# Tuning a nanobody against an LpdD-like protein

A site that mixes charged and oily groups poses an awkward problem: a binder must cover the hydrocarbon without stranding a charge away from water. The target here, an LpdD-like chaperone-like domain-containing protein from Paenibacillus, presented such a site, with acidic and basic side chains bordering methionine, leucine and phenylalanine. Every structure and effect on binding described here was computed, not measured.

Target sequence: MFEQTILPCAGHQIMFSMVSQGEDLCVTIAGGEKPHIGAVALAQVRPSLADPSQFSASVSVLTLLGHKEDEIAKHVAHKLAVATRGNVVVSCGVHIDDATVAQLIEIDQVIRSWCDTFIDKLSS

Starting nanobody: QVQLQESGGGLVQAGGSLRLSCAASGNTRIILVMGWYRQAPGKEREFVAAISVLGSTEYADSVKGRFTISRDNAKNTVYLQMNSLKPEDTAVYYCASGSLRYWGQGTQVTVSS

Predicted structure:
Amino acid sequence: MFEQTILPCAGHQIMFSMVSQGEDLCVTIAGGEKPHIGAVALAQVRPSLADPSQFSASVSVLTLLGHKEDEIAKHVAHKLAVATRGNVVVSCGVHIDDATVAQLIEIDQVIRSWCDTFIDKLSS
Amino acid sequence: QVQLQESGGGLVQAGGSLRLSCAASGNTRIILVMGWYRQAPGKEREFVAAISVLGSTEYADSVKGRFTISRDNAKNTVYLQMNSLKPEDTAVYYCASGSLRYWGQGTQVTVSS
Repeated sequence: MFEQTILPCAGHQIMFSMVSQGEDLCVTIAGGEKPHIGAVALAQVRPSLADPSQFSASVSVLTLLGHKEDEIAKHVAHKLAVATRGNVVVSCGVHIDDATVAQLIEIDQVIRSWCDTFIDKLSS
Repeated sequence: QVQLQESGGGLVQAGGSLRLSCAASGNTRIILVMGWYRQAPGKEREFVAAISVLGSTEYADSVKGRFTISRDNAKNTVYLQMNSLKPEDTAVYYCASGSLRYWGQGTQVTVSS
């Protein structure tokens, strides 16, 4: 199944697209003036090392030349893998030319908030 | 790892209604897509309906407008409300994950004329 959410952000839009791949999840996060692939994160769910009764994930991140979405892609992949208890791939590319600090903060916050909202829906 | 258990089948007269339930239990994975399939004697298993964890639905043409799939994520349970039942709806109804990797044992639905 394919599902999509579009949110306003920093005077532009971010599109969140989700595809189930068997029991695993593929996510794209693309937006701003020049949607693209800036980073790809693959999270593999596992028991937590600190508390094996809890879940964590091992995350591998690929960052494309000149792009810095690696930390947010890693964050989303990790959180979704823990919450779904499955493997997750995230591709993230959100770009605004000459973005202000306020716009960069808003991009980060909108993506993190979307992730938390998605996770809340898994149990409601 | 995941166990699926159907309930709510039975015998009903044509034009009647039934509500099927499918509870997921066992190991910890969230099932992103759940669905219903059915198999009549001597026929191939066919798709009936599916629902995503976000509420998106799909239906077979033969059941559109009569059947409604729903989901309670907190209970890991999927429901199939079957209205205006016809004798051709007679089958064993199976709950399945979207990957078709996990299946319930099935529940019999019999619609008498």

Numbering runs sequentially along each chain and follows no antibody scheme. Each candidate was made from the current lead, initially the starting nanobody, and compared with it.

## 1. I31R and I51M

The first candidate replaced two isoleucines at the fringe of the interface. Ile31 in CDR1 grazed the target's Glu23, and Ile51 in CDR2 grazed its Met1.

The result was a predicted loss, and the pair was dropped. The candidate could not be placed reliably on the target. Such faint original contacts explained little, though either isoleucine may have helped shape its loop.

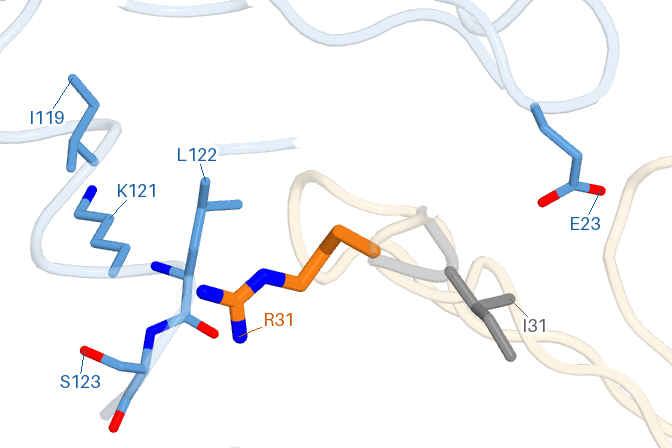
I31R overlaid on the starting pose near target Glu23 and Leu122, with the old side chain gray, the new one orange and target residues blue. The close-ups each come from a single predicted structure, whose polar contacts are dashed; the discussion ignores those that don't recur across predictions.

## 2. S99Q and Y102S

Both mutations lay in CDR3. Ser99 rested against the target's Gly22 and Glu23 and hydrogen-bonded to the latter, while Tyr102 had no consistent partner.

A predicted loss followed, with no dependable binding geometry, so the starting nanobody stayed. Glutamine may have been too long for serine's place, or the loop may have needed the tyrosine ring.

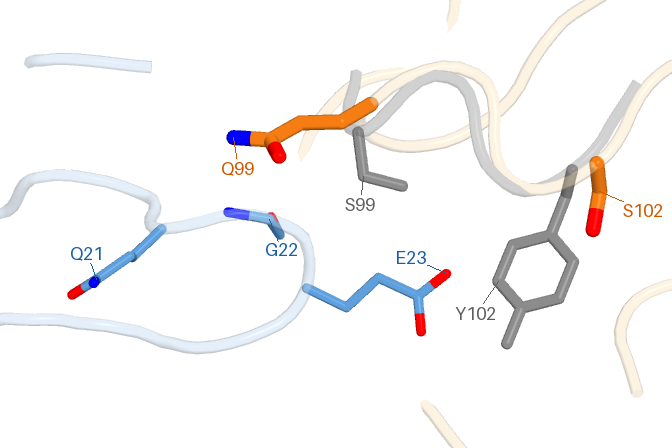
S99Q and Y102S beside target Gln21, Gly22 and Glu23.

## 3. R29V and V53L

Arg29 in CDR1 lay against the target's Glu23 and formed a salt bridge with its Asp24. Val53 in CDR2 touched the target's Leu122.

Changing both brought a predicted loss, and neither mutation was kept. The pose was uncertain. Valine cannot form a salt bridge and leucine needs more room than valine, so either mutation could have contributed.

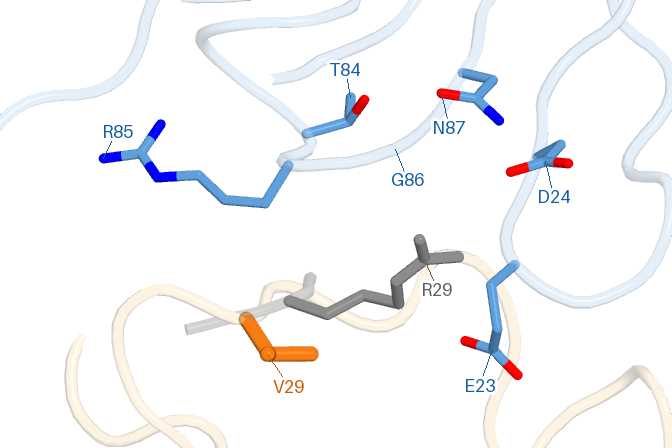
R29V near target Glu23, Asp24 and Arg85.

## 4. L32F

This mutation put an aromatic ring in place of CDR1's Leu32, which sat against the target's Ser20 and Leu25.

It produced a predicted gain and became the current lead. Phe32 kept both contacts and also reached the target's Glu23 and Thr84, while the nanobody's Ser56 gained a hydrogen bond to target Glu3. The broad, rigid ring probably filled space that leucine had left open.

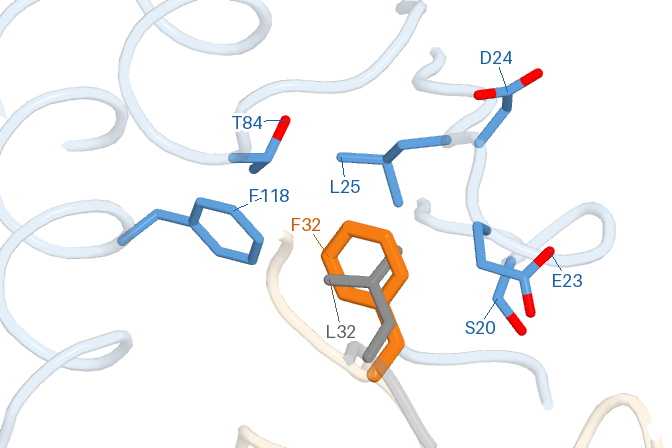
L32F among target Ser20, Glu23, Leu25 and Thr84.

## 5. T28G and I30T

Two CDR1 side chains became smaller. Thr28 only brushed the target's Arg85. Ile30 touched its Thr84 and Leu122, and made a backbone-to-backbone hydrogen bond with Thr84.

The predicted gain was large, and both mutations were carried forward. Thr30 preserved the bond and packing with Thr84 but left Leu122, and Gly28 skimmed Thr84 and Arg85. Elsewhere in CDR1, Asn27 gained a backbone hydrogen bond to Arg85, and Phe32 reached the target's Met1. A trimmer, more flexible loop may have settled better, although neither mutation could be credited alone.

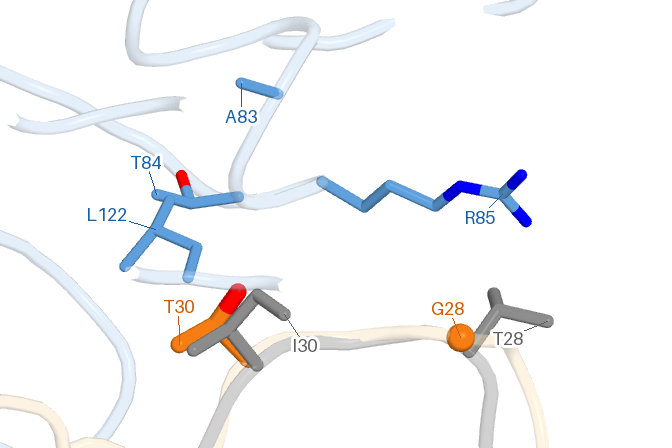
T28G and I30T beside target Thr84, Arg85 and Leu122.

## 6. V33E, E58R and R101K

Val33 in CDR1 contacted the target's Met1, Glu58 in CDR2 had no steady partner, and Arg101 in CDR3 formed a salt bridge with the target's Glu23.

Together the mutations gave a predicted gain, and all three joined the current lead. Yet Glu33 only grazed Met1, Arg58 found no regular partner, and Lys101 made just a faint contact with Glu23. The nanobody's Phe32 also lost touch with Glu23. These contacts did not explain the improvement.

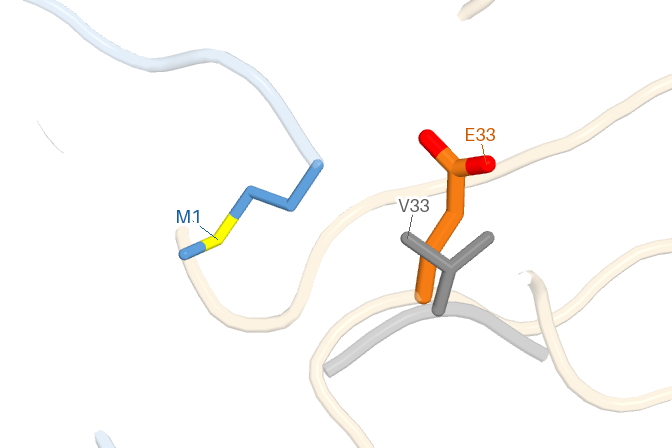
V33E next to target Met1.

## 7. T30I and S52V

This candidate exchanged two hydroxyl-bearing side chains for hydrocarbon. Thr30 held the target's Thr84 through packing and a backbone bond. Ser52 in CDR2 touched its Met1 and hydrogen-bonded to its Glu3.

A large predicted loss ruled the pair out. Ile30 kept the Thr84 contacts and regained target Leu122. Val52 touched Met1 and Glu3 without the hydrogen bond, and the nanobody's Leu54 lost target Met18. Covering a carboxylate with a group that cannot bond to it was a plausible cost, but the extra bulk at position 30 may also have mattered.

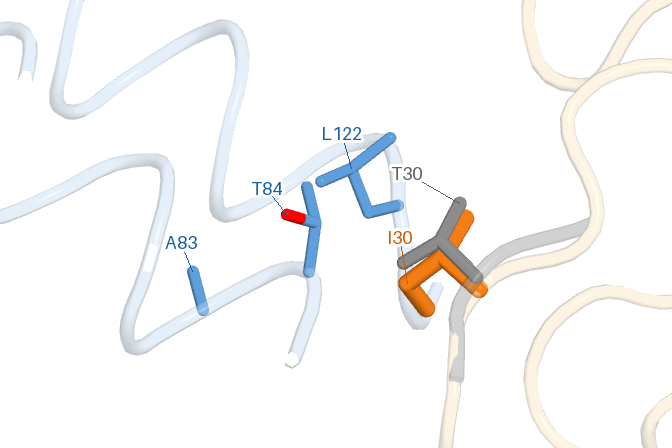
T30I beside target Ala83, Thr84 and Leu122.

## 8. S56D

Ser56 in CDR2, which hydrogen-bonded to the target's Glu3, became aspartate.

The mutation gave a predicted loss and was discarded. Asp56 still lay against Glu3, but two negative charges now sat close together. Trading a hydrogen-bond donor for a repelling group was the likely cause.

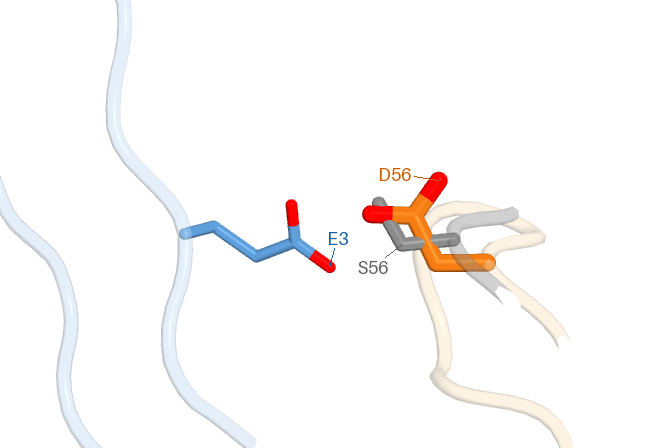
S56D next to target Glu3.

## 9. R29Y

In the current lead, Arg29 lay against the target's Glu23 and Arg85, hydrogen-bonded to the backbone of both, and formed the salt bridge with its Asp24.

Tyrosine here meant a predicted loss, so arginine stayed. Tyr29 retained only the packing against Arg85, and a renewed contact between the nanobody's Phe32 and Glu23 did not compensate. Arginine's positive charge and multiple donors probably let it link the two target loops in a way that a neutral ring could not.

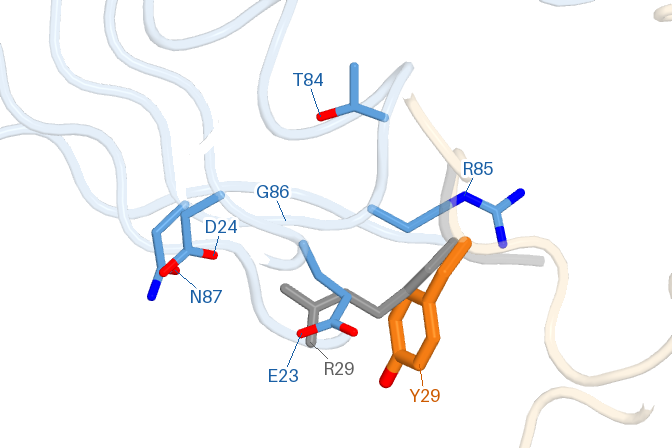
R29Y among target Glu23, Asp24 and Arg85.

## 10. V53L

This time V53L was tested by itself, adding one carbon to the side chain that touched the target's Leu122.

That small addition caused a large predicted loss and was not retained. Leu53 kept Leu122 and reached target Phe118, but other nanobody residues let go: Arg29 lost its bond to the backbone of target Glu23, Leu54 lost target Met18, and framework Asn73 lost Leu122. The longer side chain seemed to act as a wedge, gaining a local contact while shifting the wider interface.

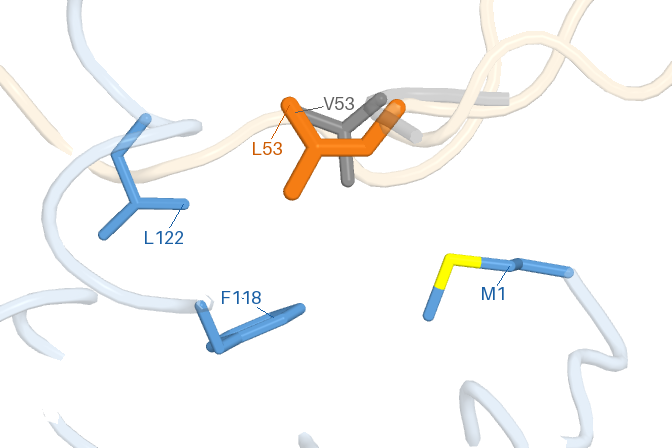
V53L near target Met1, Phe118 and Leu122.

## 11. T30W and Y102K

Thr30 was packed against the target's Thr84 and bonded to its backbone. Tyr102 in CDR3 by now rested on the target's Glu23.

The candidate showed a large predicted loss, leaving the current lead in place. Trp30 kept the Thr84 contacts, touched target Leu122 and hydrogen-bonded to the backbone of target Ala83, while Lys102 had no lasting partner. The nanobody's Arg29 gained target Gly86 but lost its Glu23 backbone bond, and Leu54 again left target Met18. The indole may have displaced CDR1, though removing Tyr102 could also have been costly.

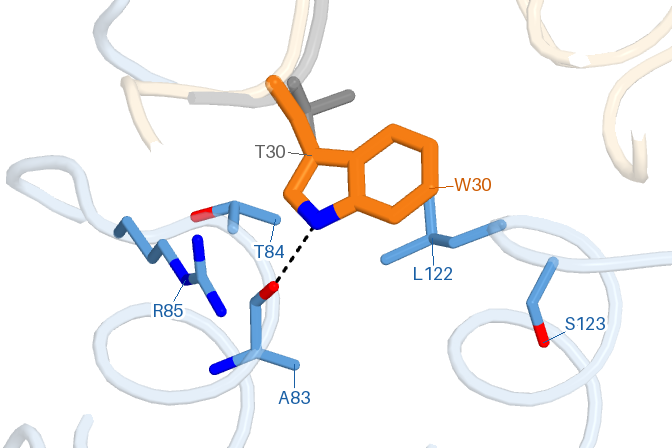
T30W near target Ala83, Thr84 and Leu122.

## 12. S52W

Tryptophan replaced the small Ser52, which touched the target's Met1 and hydrogen-bonded to its Glu3.

The outcome was a predicted loss, and serine was kept. Trp52 maintained both interactions and extended to target Ser20 and Leu25, but the nanobody's Phe32 lost Met1. Since Phe32 already covered Ser20 and Leu25, the two rings probably competed for the same surface.

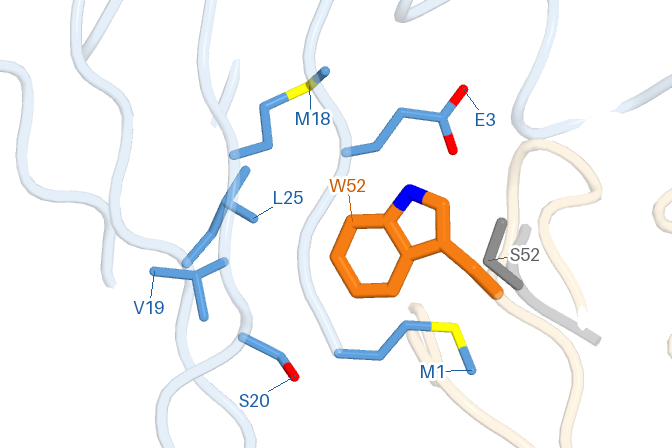
S52W among target Met1, Glu3, Ser20 and Leu25.

## 13. F32L, E33D and S56W

Phe32 covered the target's Met1, Ser20, Leu25 and Thr84. Glu33 brushed Met1, and Ser56 hydrogen-bonded to the target's Glu3.

This trio was rejected after a large predicted loss. Leu32 gave up Met1 and Thr84 while picking up target Glu23. Asp33 touched Met1 and bonded to Ser20, and Trp56 lay against Glu3 without a hydrogen bond. Despite new contacts from the nanobody's Val53 and Ser99, its Arg29 lost both the salt bridge and the Glu23 backbone bond, and its Leu54 lost target Met18. Several anchors apparently weakened at once.

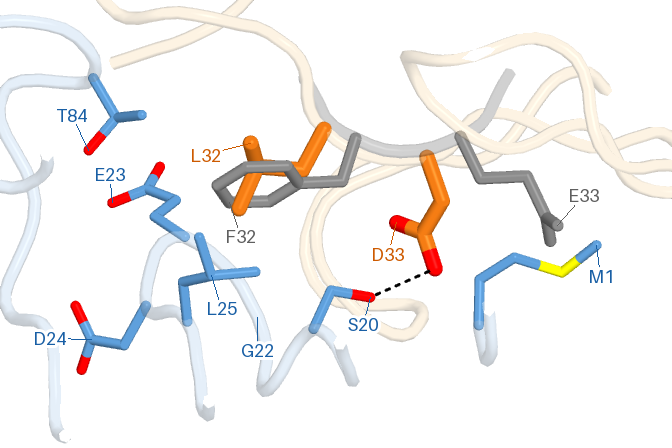
F32L and E33D near target Met1, Ser20, Leu25 and Thr84.

## 14. N27D, R29Y and F32I

All three mutations fell in CDR1. Asn27 now only grazed the target's Arg85, Arg29 linked its Glu23, Asp24 and Arg85, and Phe32 spanned the patch around its Leu25.

The predicted loss was large, with no trustworthy pose, and the current lead stood. R29Y had already been unfavorable alone, and shrinking Phe32 plausibly added to the cost. The effect of N27D could not be separated out.

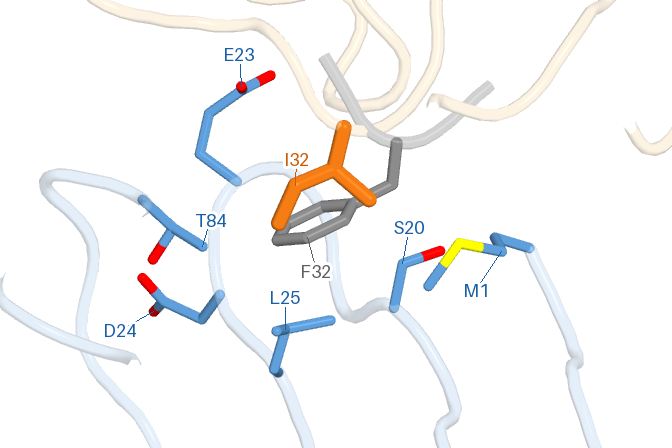
F32I among target Met1, Ser20, Leu25 and Thr84.

## 15. R29H and L54G

This candidate altered Arg29, the partner of the target's Glu23, Asp24 and Arg85. It also removed the side chain of CDR2's Leu54, which nestled among the target's Glu3, Met18, Phe118 and Lys121.

A large predicted loss resulted, and both mutations were set aside. His29 touched Glu23 and Arg85 and hydrogen-bonded to Glu23, but made no salt bridge. Gly54 offered only a backbone bond to Glu3. Some neighboring contacts shifted too, but the likeliest costs were the missing charge pair and the vacated hydrophobic patch.

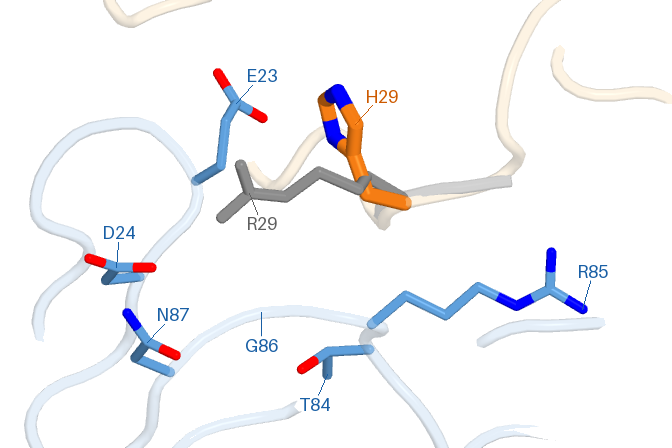
R29H near target Glu23, Asp24 and Arg85.

## 16. F32M and L54I

Both swaps conserved hydrophobic character. Phe32 contacted the target's Met1, Ser20, Leu25 and Thr84, and Leu54 its Glu3, Met18, Phe118 and Lys121.

They returned a predicted loss and went no further. Met32 reached the same partners as phenylalanine, whereas Ile54 missed Met18. The nanobody's Val53 gained target Phe118, and its Asn73 made a backbone bond with target Ser124. Shape probably mattered: methionine is more flexible than a ring, and isoleucine branches closer to the backbone than leucine.

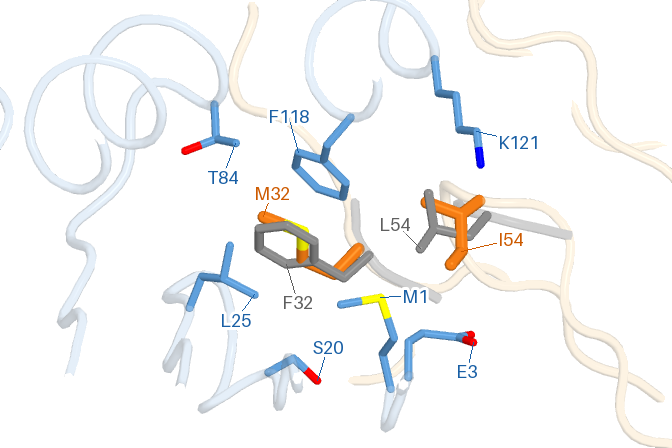
F32M and L54I near target Met1, Glu3, Leu25 and Phe118.

## 17. R29Y, L54F and S99T

Each CDR received a mutation. Arg29 held the salt bridge to the target's Asp24, Leu54 sat against its Met18 and Phe118, and Ser99 touched its Gly22 and hydrogen-bonded to its Glu23.

The combination suffered a large predicted loss and was abandoned. No pose could be assigned with confidence. Losing arginine probably contributed, and phenylalanine may have been too bulky at position 54.

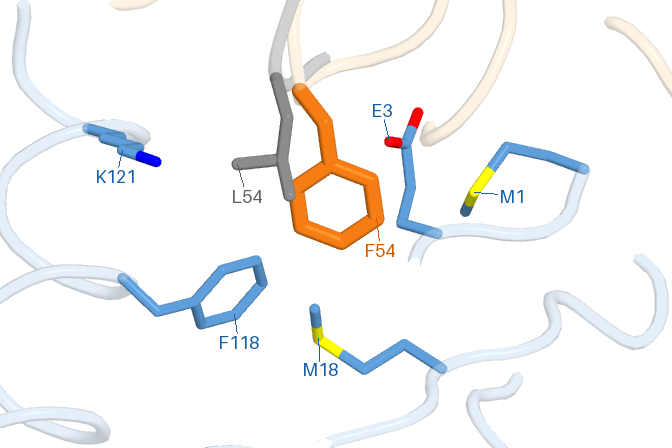
L54F among target Glu3, Met18, Phe118 and Lys121.

## 18. S99T

Here S99T stood alone, adding a methyl group to the serine beside the target's Gly22 and Glu23.

Predicted binding was essentially unchanged, and the current lead was retained. Thr99 still touched Gly22 but no longer hydrogen-bonded to Glu23. That bond therefore seemed dispensable, and S99T was unlikely to have driven the previous candidate's loss.

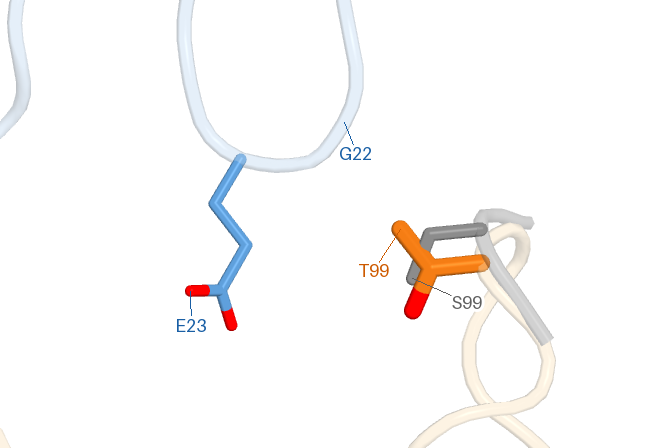
S99T beside target Gly22 and Glu23.

## What the predictions favor

The best design was candidate 6, carrying T28G, I30T, L32F, V33E, E58R and R101K. It showed a large predicted gain over the starting nanobody and a confidently modelled interface.

Final nanobody: QVQLQESGGGLVQAGGSLRLSCAASGNGRTIFEMGWYRQAPGKEREFVAAISVLGSTRYADSVKGRFTISRDNAKNTVYLQMNSLKPEDTAVYYCASGSLKYWGQGTQVTVSS

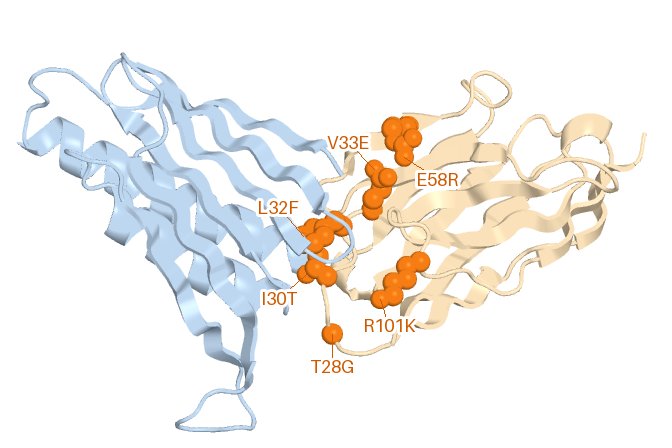
The final complex, with the target pale blue, the nanobody pale orange and side chains that differ from the start shown as orange spheres.

In CDR1, the predictions favored arginine at position 29, pairing with the target's Asp24 and bonding to the backbone of its Glu23 and Arg85. They favored phenylalanine at 32, spread across the target's Met1, Ser20, Leu25 and Thr84. Compact residues at 28 and 30 did well together, with the backbone of Thr30 bonded to Thr84.

In CDR2, the preference was for small hydrogen-bond donors at 52 and 56 facing the target's Glu3, valine at 53 against its Leu122, and leucine at 54 reaching its Met18 and Phe118. The nanobody's Asn73, Ser99 and Tyr102 completed the modelled interface, and position 99 tolerated threonine.

The changes to avoid, by these predictions, were a negative charge beside the target's Glu3, removal of the nanobody's Arg29, and added bulk at its positions 52, 53 and possibly 30. Larger side chains there made new contacts, but in each case established ones were lost elsewhere.